The starting design is a 63-residue minibinder with three helices. It lays its first helix and the following loop across its target, an antitoxin SocA-like Panacea domain-containing protein from Caldicellulosiruptor, while the other helices touch either side of that patch.

Target sequence: MTDVRIERLLGLISEISKYCTHTGNKVGKKLLQKIIYLLQRKGLNLGYNFSIHYYGPYSSQLEYDVYRLEIHGLVNVENNGYTHKITPAQNIVDNLKLAEVMEDKNRDLIKKLCSFSARDLELIATVDYIINQMRINKIDEENQKVVIEKVIKLKGNKYSEQQIMEAITFLKQQEFINGVDKIKKGKLQPLSK

Starting design: MTKKEMLEIVDENIDPPPPGFWSPINAILAKEGPISPEDEAAFLEFLELYRELKREEERRKAQ

The two are predicted to dock like this:
């Protein structure tokens, strides 16, 4: 295994697992997808391409890289019959070097994202993806009514309007959206091709 | 099970949800306190039925 992306992913899985253990969140396959999506949106670009699905942004490239880490014994993927749990392998005790490729701001964001449930992260990532697609298609991404309508069209009654508005607020507070996109155009590349 | 655990199971196993799926789930989430044994049993029975239907659908597509 010689891919810098996979080494960075392993370091990220180690950090995510550490903080999710503290918050009581299990690192499932789809939770990892959403956290990596949001990290890439904030500039930690591993090169994964995401597309929208019912369960939010998803990358088959990321899914395959997790499989590669598993077959090389670098992560464990446990299955209890209902859900999966991804953890770094016990023999990766000195993974400090892997974690050193991450900036402190990324660790702070990981800690915050790990405080959310997988359901909340799905909503956050979906709203961000929809807003970014609106911007790319030159639709007024600040039109909250349109954002809510598109989320409901995709998700039905899974989330309330209030929950969607709270996700928009979080994305603004963390500077994923709003005027930040216009000021830092180079950071807002399309995540899916 | 907890509401958090139930939602994690939904997120990993229900894709896409059938029509009307969220109404009973949201009703469970709206109740105070932990999930009742009756609601947990009903959810797990639905989950197993859903999984059976998805496996059968996948077999038909593979043929």
């Amino acid at each position: 295994m010689t891919d810098v992306r996979i080494e960075r992913l392993l370091g990220l899985i180690s950090e995510i697992s550490k903080y999710c253990t503290h918050t009581g969140n299990k690192v499932g396959k789809k939770l990892l997808q959403k956290i990596i999506y949001l990290l890439q949106r904030k500039g930690l670009n591993l090169g994964y391409n995401f597309s929208i699905h019912y369960y939010g942004p998803y990358s088959s490239q990321l899914e395959y890289d997790v499989y590669r880490l598993e077959i090389h014994g670098l992560v464990n993927v446990e299955n209890n019959g209902y859900t999966h749990k991804i953890t770094p392998a016990q023999n990766i005790v000195d993974n400090l070097k892997l974690a050193e490729v991450m900036e402190d701001k990324n660790r702070d964001l990981i800690k915050k994202l790990c405080s959310f449930s997988a359901r909340d992260l799905e909503l956050i990532a979906t709203v961000d993806y929809i807003i970014n697609q609106m911007r790319i298609n030159k639709i007024d991404e600040e039109n909250q009514k349109v954002v809510i309508e598109k989320v409901i069209k995709l998700k039905g009654n899974k989330y309330s309007e209030q929950q969607i508005m709270e996700a928009i607020t979080f994305l603004k507070q963390q500077e994923f959206i709003n005027g930040v996109d216009k000021i830092k155009k180079g950071k807002l590349q399309p995540l899916s091709k | 099970m907890t509401k958090k655990e139930m939602l994690e199971i939904v997120d990993e196993n229900i894709d896409p949800p059938p029509p009307g799926f969220w109404s009973p789930i949201n009703a469970i989430l709206a109740k105070e306190g932990p999930i009742s044994p009756e609601d947990e049993a009903a959810f797990l029975e639905f989950l197993e039925l859903y999984r059976e239907l998805k496996r059968e659908e996948e077999r038909r597509k593979a043929q």

All structures and changes in binding here are computed, and none has been checked by experiment. Each round edits the running best and is compared with it.

## Round 1

What do L7Q, I9Y and N26E do together? Binder L7 rests on target R119, I9 lies against target Y82 and T83, and N26 hydrogen-bonds to the backbone of target N157.

Predicted affinity is lower, and the edits are dropped. The variant has no reliable pose. Glutamate cannot donate a hydrogen bond as asparagine can, which may matter, but any of the edits could be responsible.

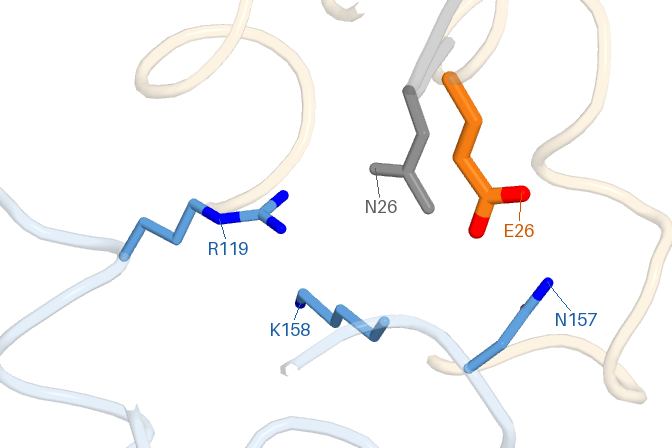
N26E overlaid on the earlier pose near target R119, N157 and K158, with old side chains gray, new ones orange and target residues blue throughout the close-ups. Throughout, dashed lines are the polar contacts of just the one model drawn; the text counts only contacts that most of the models share.

## Round 2

How does the binder take P17M and L44M? Its loop residue P17 touches target Y54, and L44 in helix 3 touches target Y82.

The calculation disfavors the pair, so the starting design stays. The variant's placement is uncertain; flexible methionines may fit these rings less snugly.

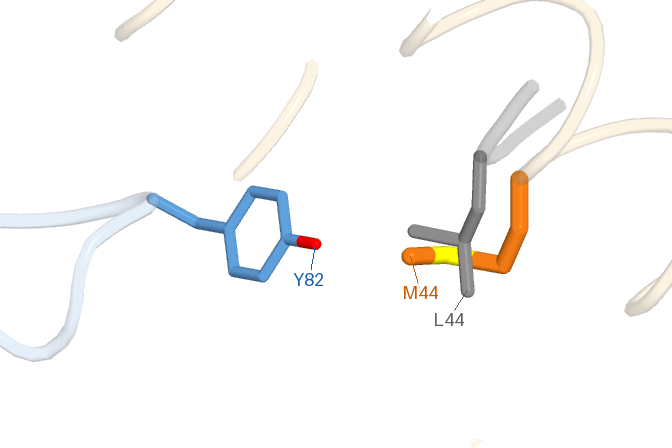
L44M beside target Y82.

## Round 3

What comes of shortening two side chains with I9V and E48D? Binder I9 meets target Y82 and T83, while E48 has no lasting contact.

Predicted affinity is about the same, and neither edit is kept. Both preserve the side chain's chemistry, but without a trustworthy pose it is unclear whether valine keeps isoleucine's contacts.

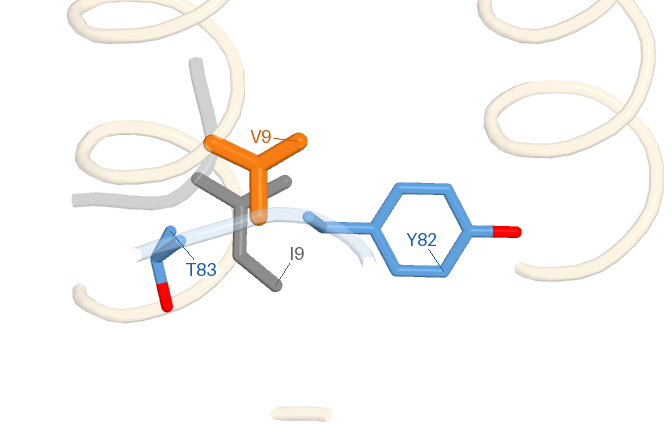
I9V beside target Y82 and T83.

## Round 4

What happens with L44A and R51H in helix 3? Both original residues lean on target Y82, and R51 also hydrogen-bonds to the backbone of target G81.

The modelled interface deteriorates, leaving the running best unchanged. No dependable pose emerges, though the shorter side chains plausibly leave Y82 less covered.

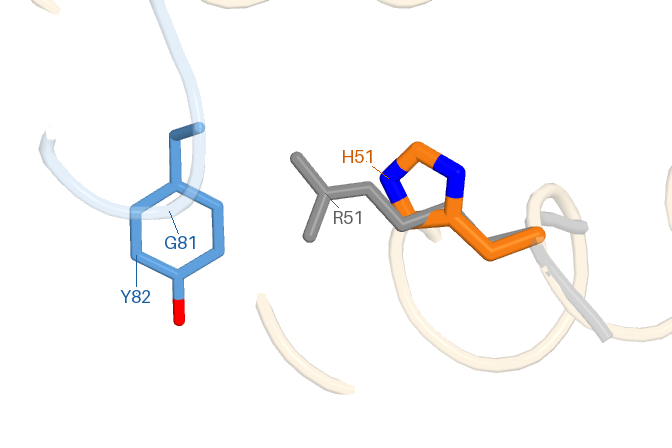
R51H overlaid on the earlier pose near target G81 and Y82.

## Round 5

What is the effect of K4R and D11E, which preserve charge? Binder K4 hydrogen-bonds to target N25 and the G24 backbone. D11 contacts target K30 and forms a salt bridge with K34, close to the like-charged E122.

Predicted affinity is higher, and this becomes the running best. R4 adds a hydrogen bond to the target's T23 backbone, while E11 keeps the old contacts and reaches target Y55. Elsewhere, binder E8, P17 and L29 pick up target K26, Y55 and R119, respectively. Longer reach and arginine's extra donors may both help.

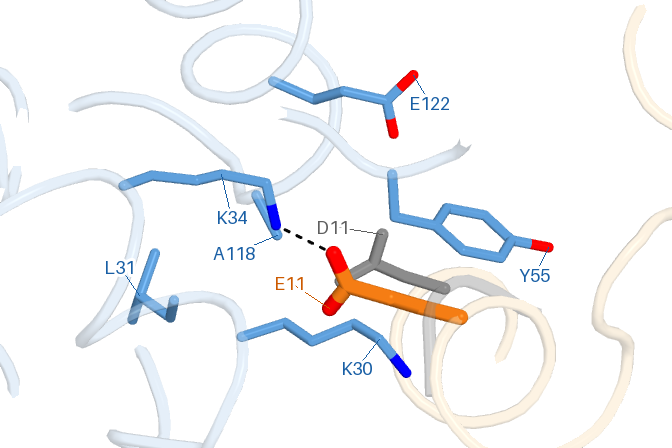
D11E among target K30, K34, Y55 and E122.

## Round 6

How do E8Y, P16L and L47F fare? Binder E8 lies against target K26, P16 has no regular partner, and L47 sits on target Y82.

The calculation strongly favors them, and all are carried forward. Y8 spreads over target K26, G28 and T83, L16 reaches Y54, and F47 stays on Y82. Binder R4 gains hydrogen bonds to the S115 and F116 backbones, and E11 trades K30 for A118, while V10 loses a backbone bond to Y55. Greater burial of nonpolar surface is a likely reason, though no single edit can be credited.

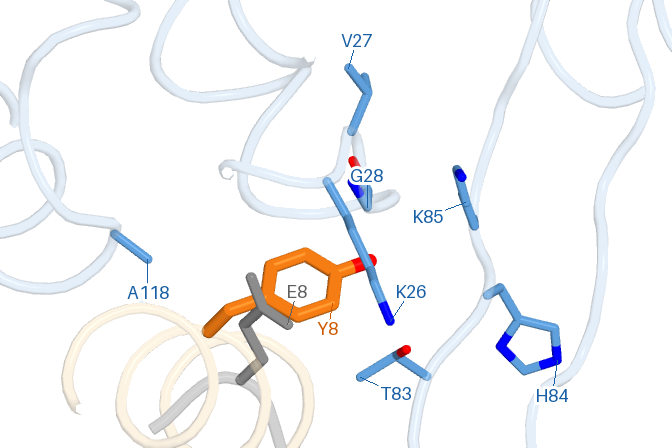
E8Y near target K26, G28 and T83.

## Round 7

What follows from R4Q, E11F and E12W? Binder R4 bonds to target N25 and nearby backbone, E11 now forms a salt bridge with target K158, and E12 hydrogen-bonds to the backbone of target K29, K30 and L31.

Predicted affinity is much lower, and the variant is set aside. Its pose is unresolved, but aromatic rings would be poor substitutes for carboxylates that pair with lysine or accept backbone hydrogen bonds.

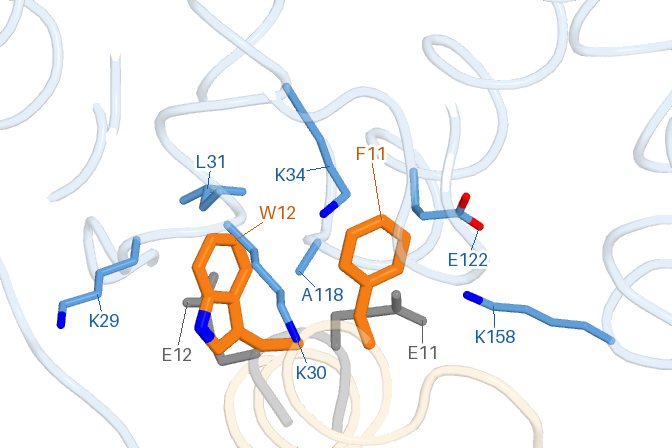
E12W and E11F overlaid on the earlier pose near target K29, K30, L31 and K158.

## Round 8

Where do E12T, D15W and L16W lead? Binder E12 holds the target backbone around K30, while D15 and L16 touch target Y55 and Y54, respectively.

The modelled interface deteriorates sharply, so none is retained. With no firm pose, one can only suggest that threonine falls short of the backbone or that the tryptophans crowd the loop.

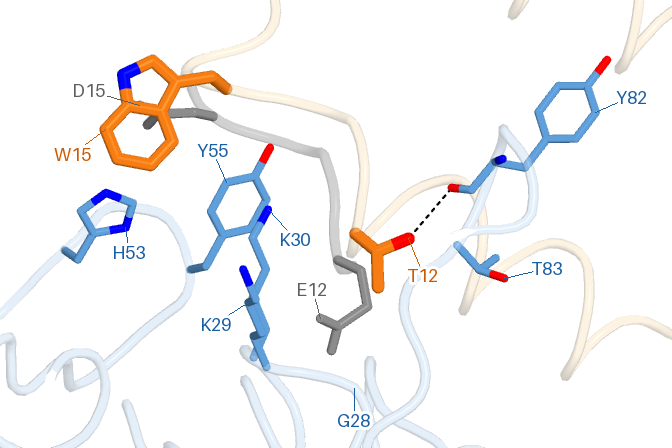
E12T and D15W near target K29, K30 and Y55.

## Round 9

Do S23D and K61E make a difference? Neither binder S23, in helix 2, nor K61, near the chain's end, touches the target consistently.

The pair is strongly disfavored by the calculation and is dropped. Yet D23 hydrogen-bonds to target N157, and E61 remains free. Binder E12 loses its backbone bond to target K30, but I14 and D15 gain bonds to that lysine, and Y8 to the H84 backbone. These contacts do not explain the result.

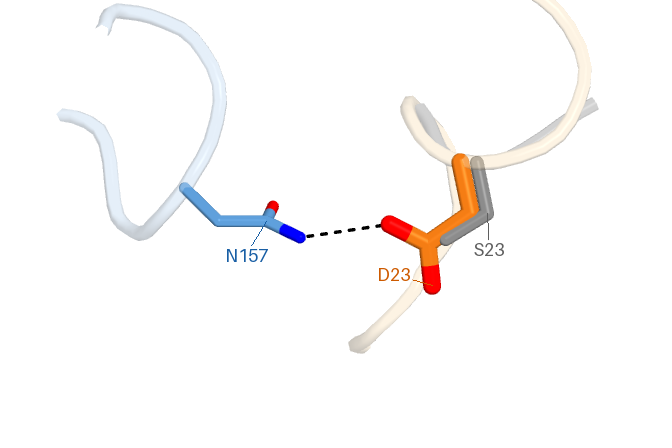
S23D beside target N157.

## Round 10

What about Y8E, E11M and E12D in helix 1? Binder Y8 covers target K26, G28 and T83, E11 pairs with K158, and E12 grips the backbone from K29 to L31.

Predicted affinity ends up far lower, and the running best stands. The pose is in doubt. Losing the ring, the salt bridge or glutamate's reach could each contribute.

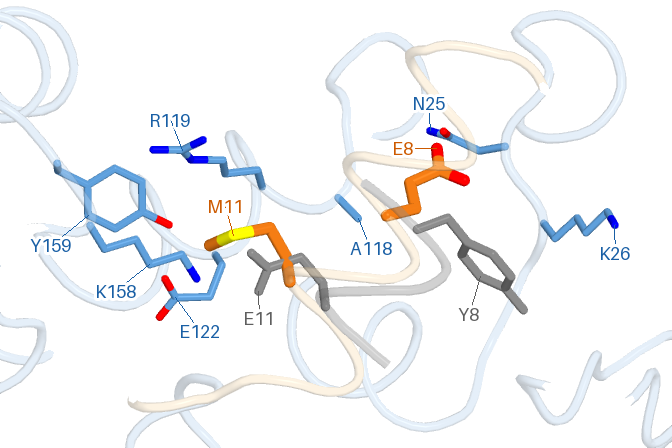
E11M and Y8E overlaid on the earlier pose near target K26, E122 and K158.

## Round 11

How does the design respond to R4N, E11D and I14R? Binder R4 reaches the backbone of target T23, S115 and F116, E11 lies along A118, R119 and E122 near K158, and I14 touches Y54.

The calculation heavily disfavors this set, which is discarded. No convincing pose is found. The shortened residues may miss their partners, and R14 brings positive charge to a lysine-rich surface.

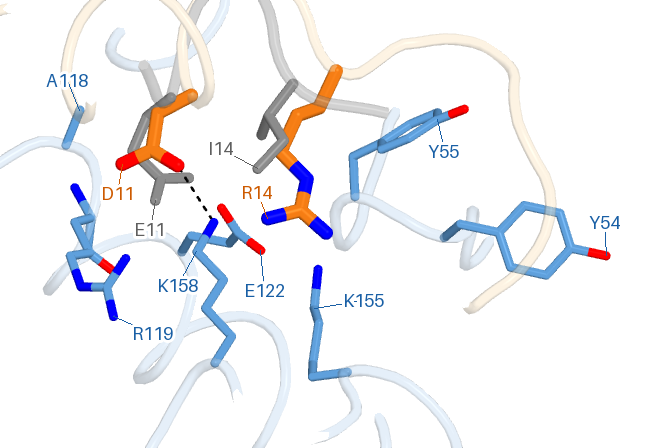
E11D and I14R near target Y54, E122 and K158.

## Round 12

What changes with P17V and L44F? Binder P17 rests on target Y54, while L44 now only grazes target Y82.

The modelled interface deteriorates markedly, and neither edit survives. The pose is again unreliable. As in round 2, losing proline may loosen the loop, but both rounds also alter L44, so the causes cannot be separated.

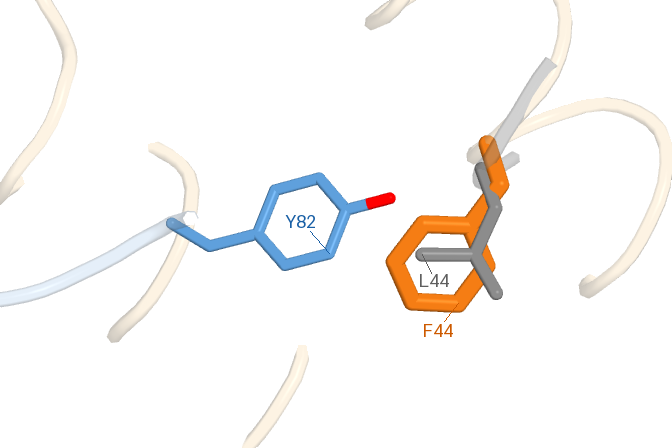
L44F beside target Y82.

## Round 13

What results from W22Y, L29I and L44R? Binder W22 hydrogen-bonds to target Y54 and lies against R119 and K158. L29 brushes target R119, and L44 brushes Y82.

Predicted affinity is substantially lower, so the edits are left behind. The variant cannot be placed with confidence. Tyrosine may not reproduce tryptophan's broad face and bonding geometry, or the other edits may disturb the binder's fold.

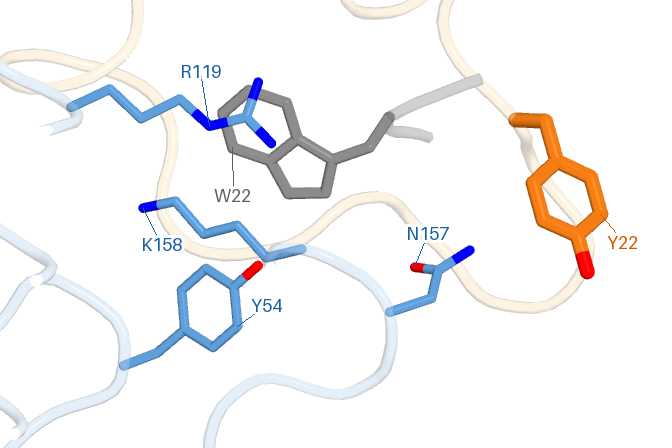
W22Y overlaid on the earlier pose near target Y54, R119 and K158.

## Round 14

What does S23D do when paired with V10L? Neither binder V10 nor S23 has a persistent target contact.

The calculation favors this pair, making it the running best. D23 again bonds to target N157, and L10 makes no regular contact. Binder Y8 gains a bond to the H84 backbone and N13 settles against Y82, while R4 lets go of T23 and G24, and E12 of T83. Round 9 also had the N157 and H84 bonds, so they cannot explain the gain alone. Leucine may help by steadying helix 1.

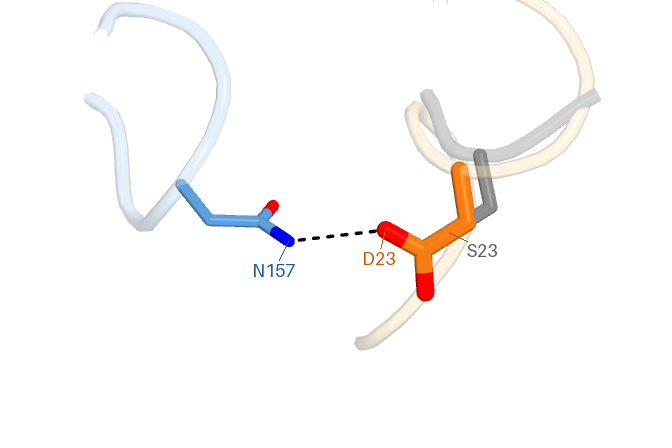
S23D next to target N157.

## Round 15

How do M6L, L7N and K61E work together? Of the original residues, only binder L7 keeps a target contact, with R119.

The modelled interface improves, and all are kept. N7 still rests on R119, L6 and E61 stay clear of the target, and binder N26 gains hydrogen bonds to the N157 and K158 backbones. The benefit may be indirect. K61E also appeared in round 9, so its own contribution is unclear.

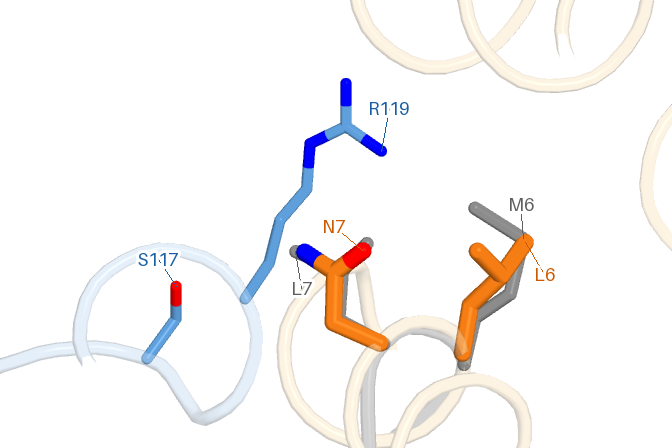
L7N and M6L near target S117 and R119.

## What this target wants

The overall best comes from round 15, with a confidently modelled interface and much higher predicted affinity than the start.

Final design: MTKRELNYILEENIDLPPPGFWDPINAILAKEGPISPEDEAAFLEFFELYRELKREEERREAQ

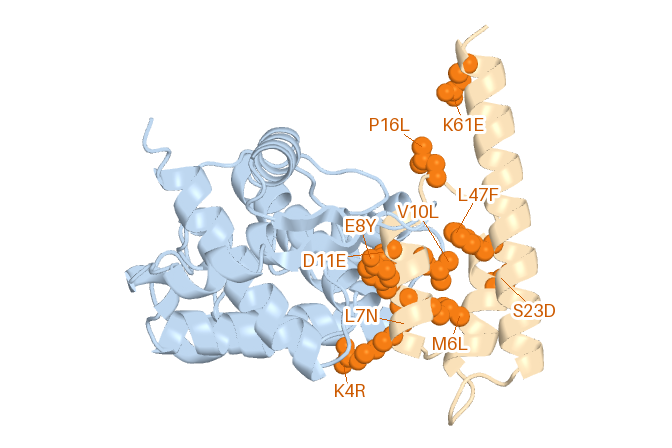
The final complex, with the target pale blue, the binder pale orange and side chains that differ from the start as orange spheres.

The predictions favor long polar side chains on helix 1: binder R4 donating hydrogen bonds to target N25 and the S115 and F116 backbones, E11 pairing with K158, and E12 bonding to the backbone from K29 to L31. Between them, an aromatic Y8 covers target K26, G28 and T83.

They also favor nonpolar cover for the target's tyrosines, with binder L16 and P17 on Y54, and I9 and F47, joined by R51, on Y82. On helix 2, the broad ring of W22 and the small polar D23 and N26 engage target Y54, R119, N157 and K158.

The calculations argue against shortening or uncharging binder positions 4, 11 and 12, crowding the loop with tryptophans, and replacing P17, W22 or L44. Since edits always came in groups, these preferences are inferences from combinations.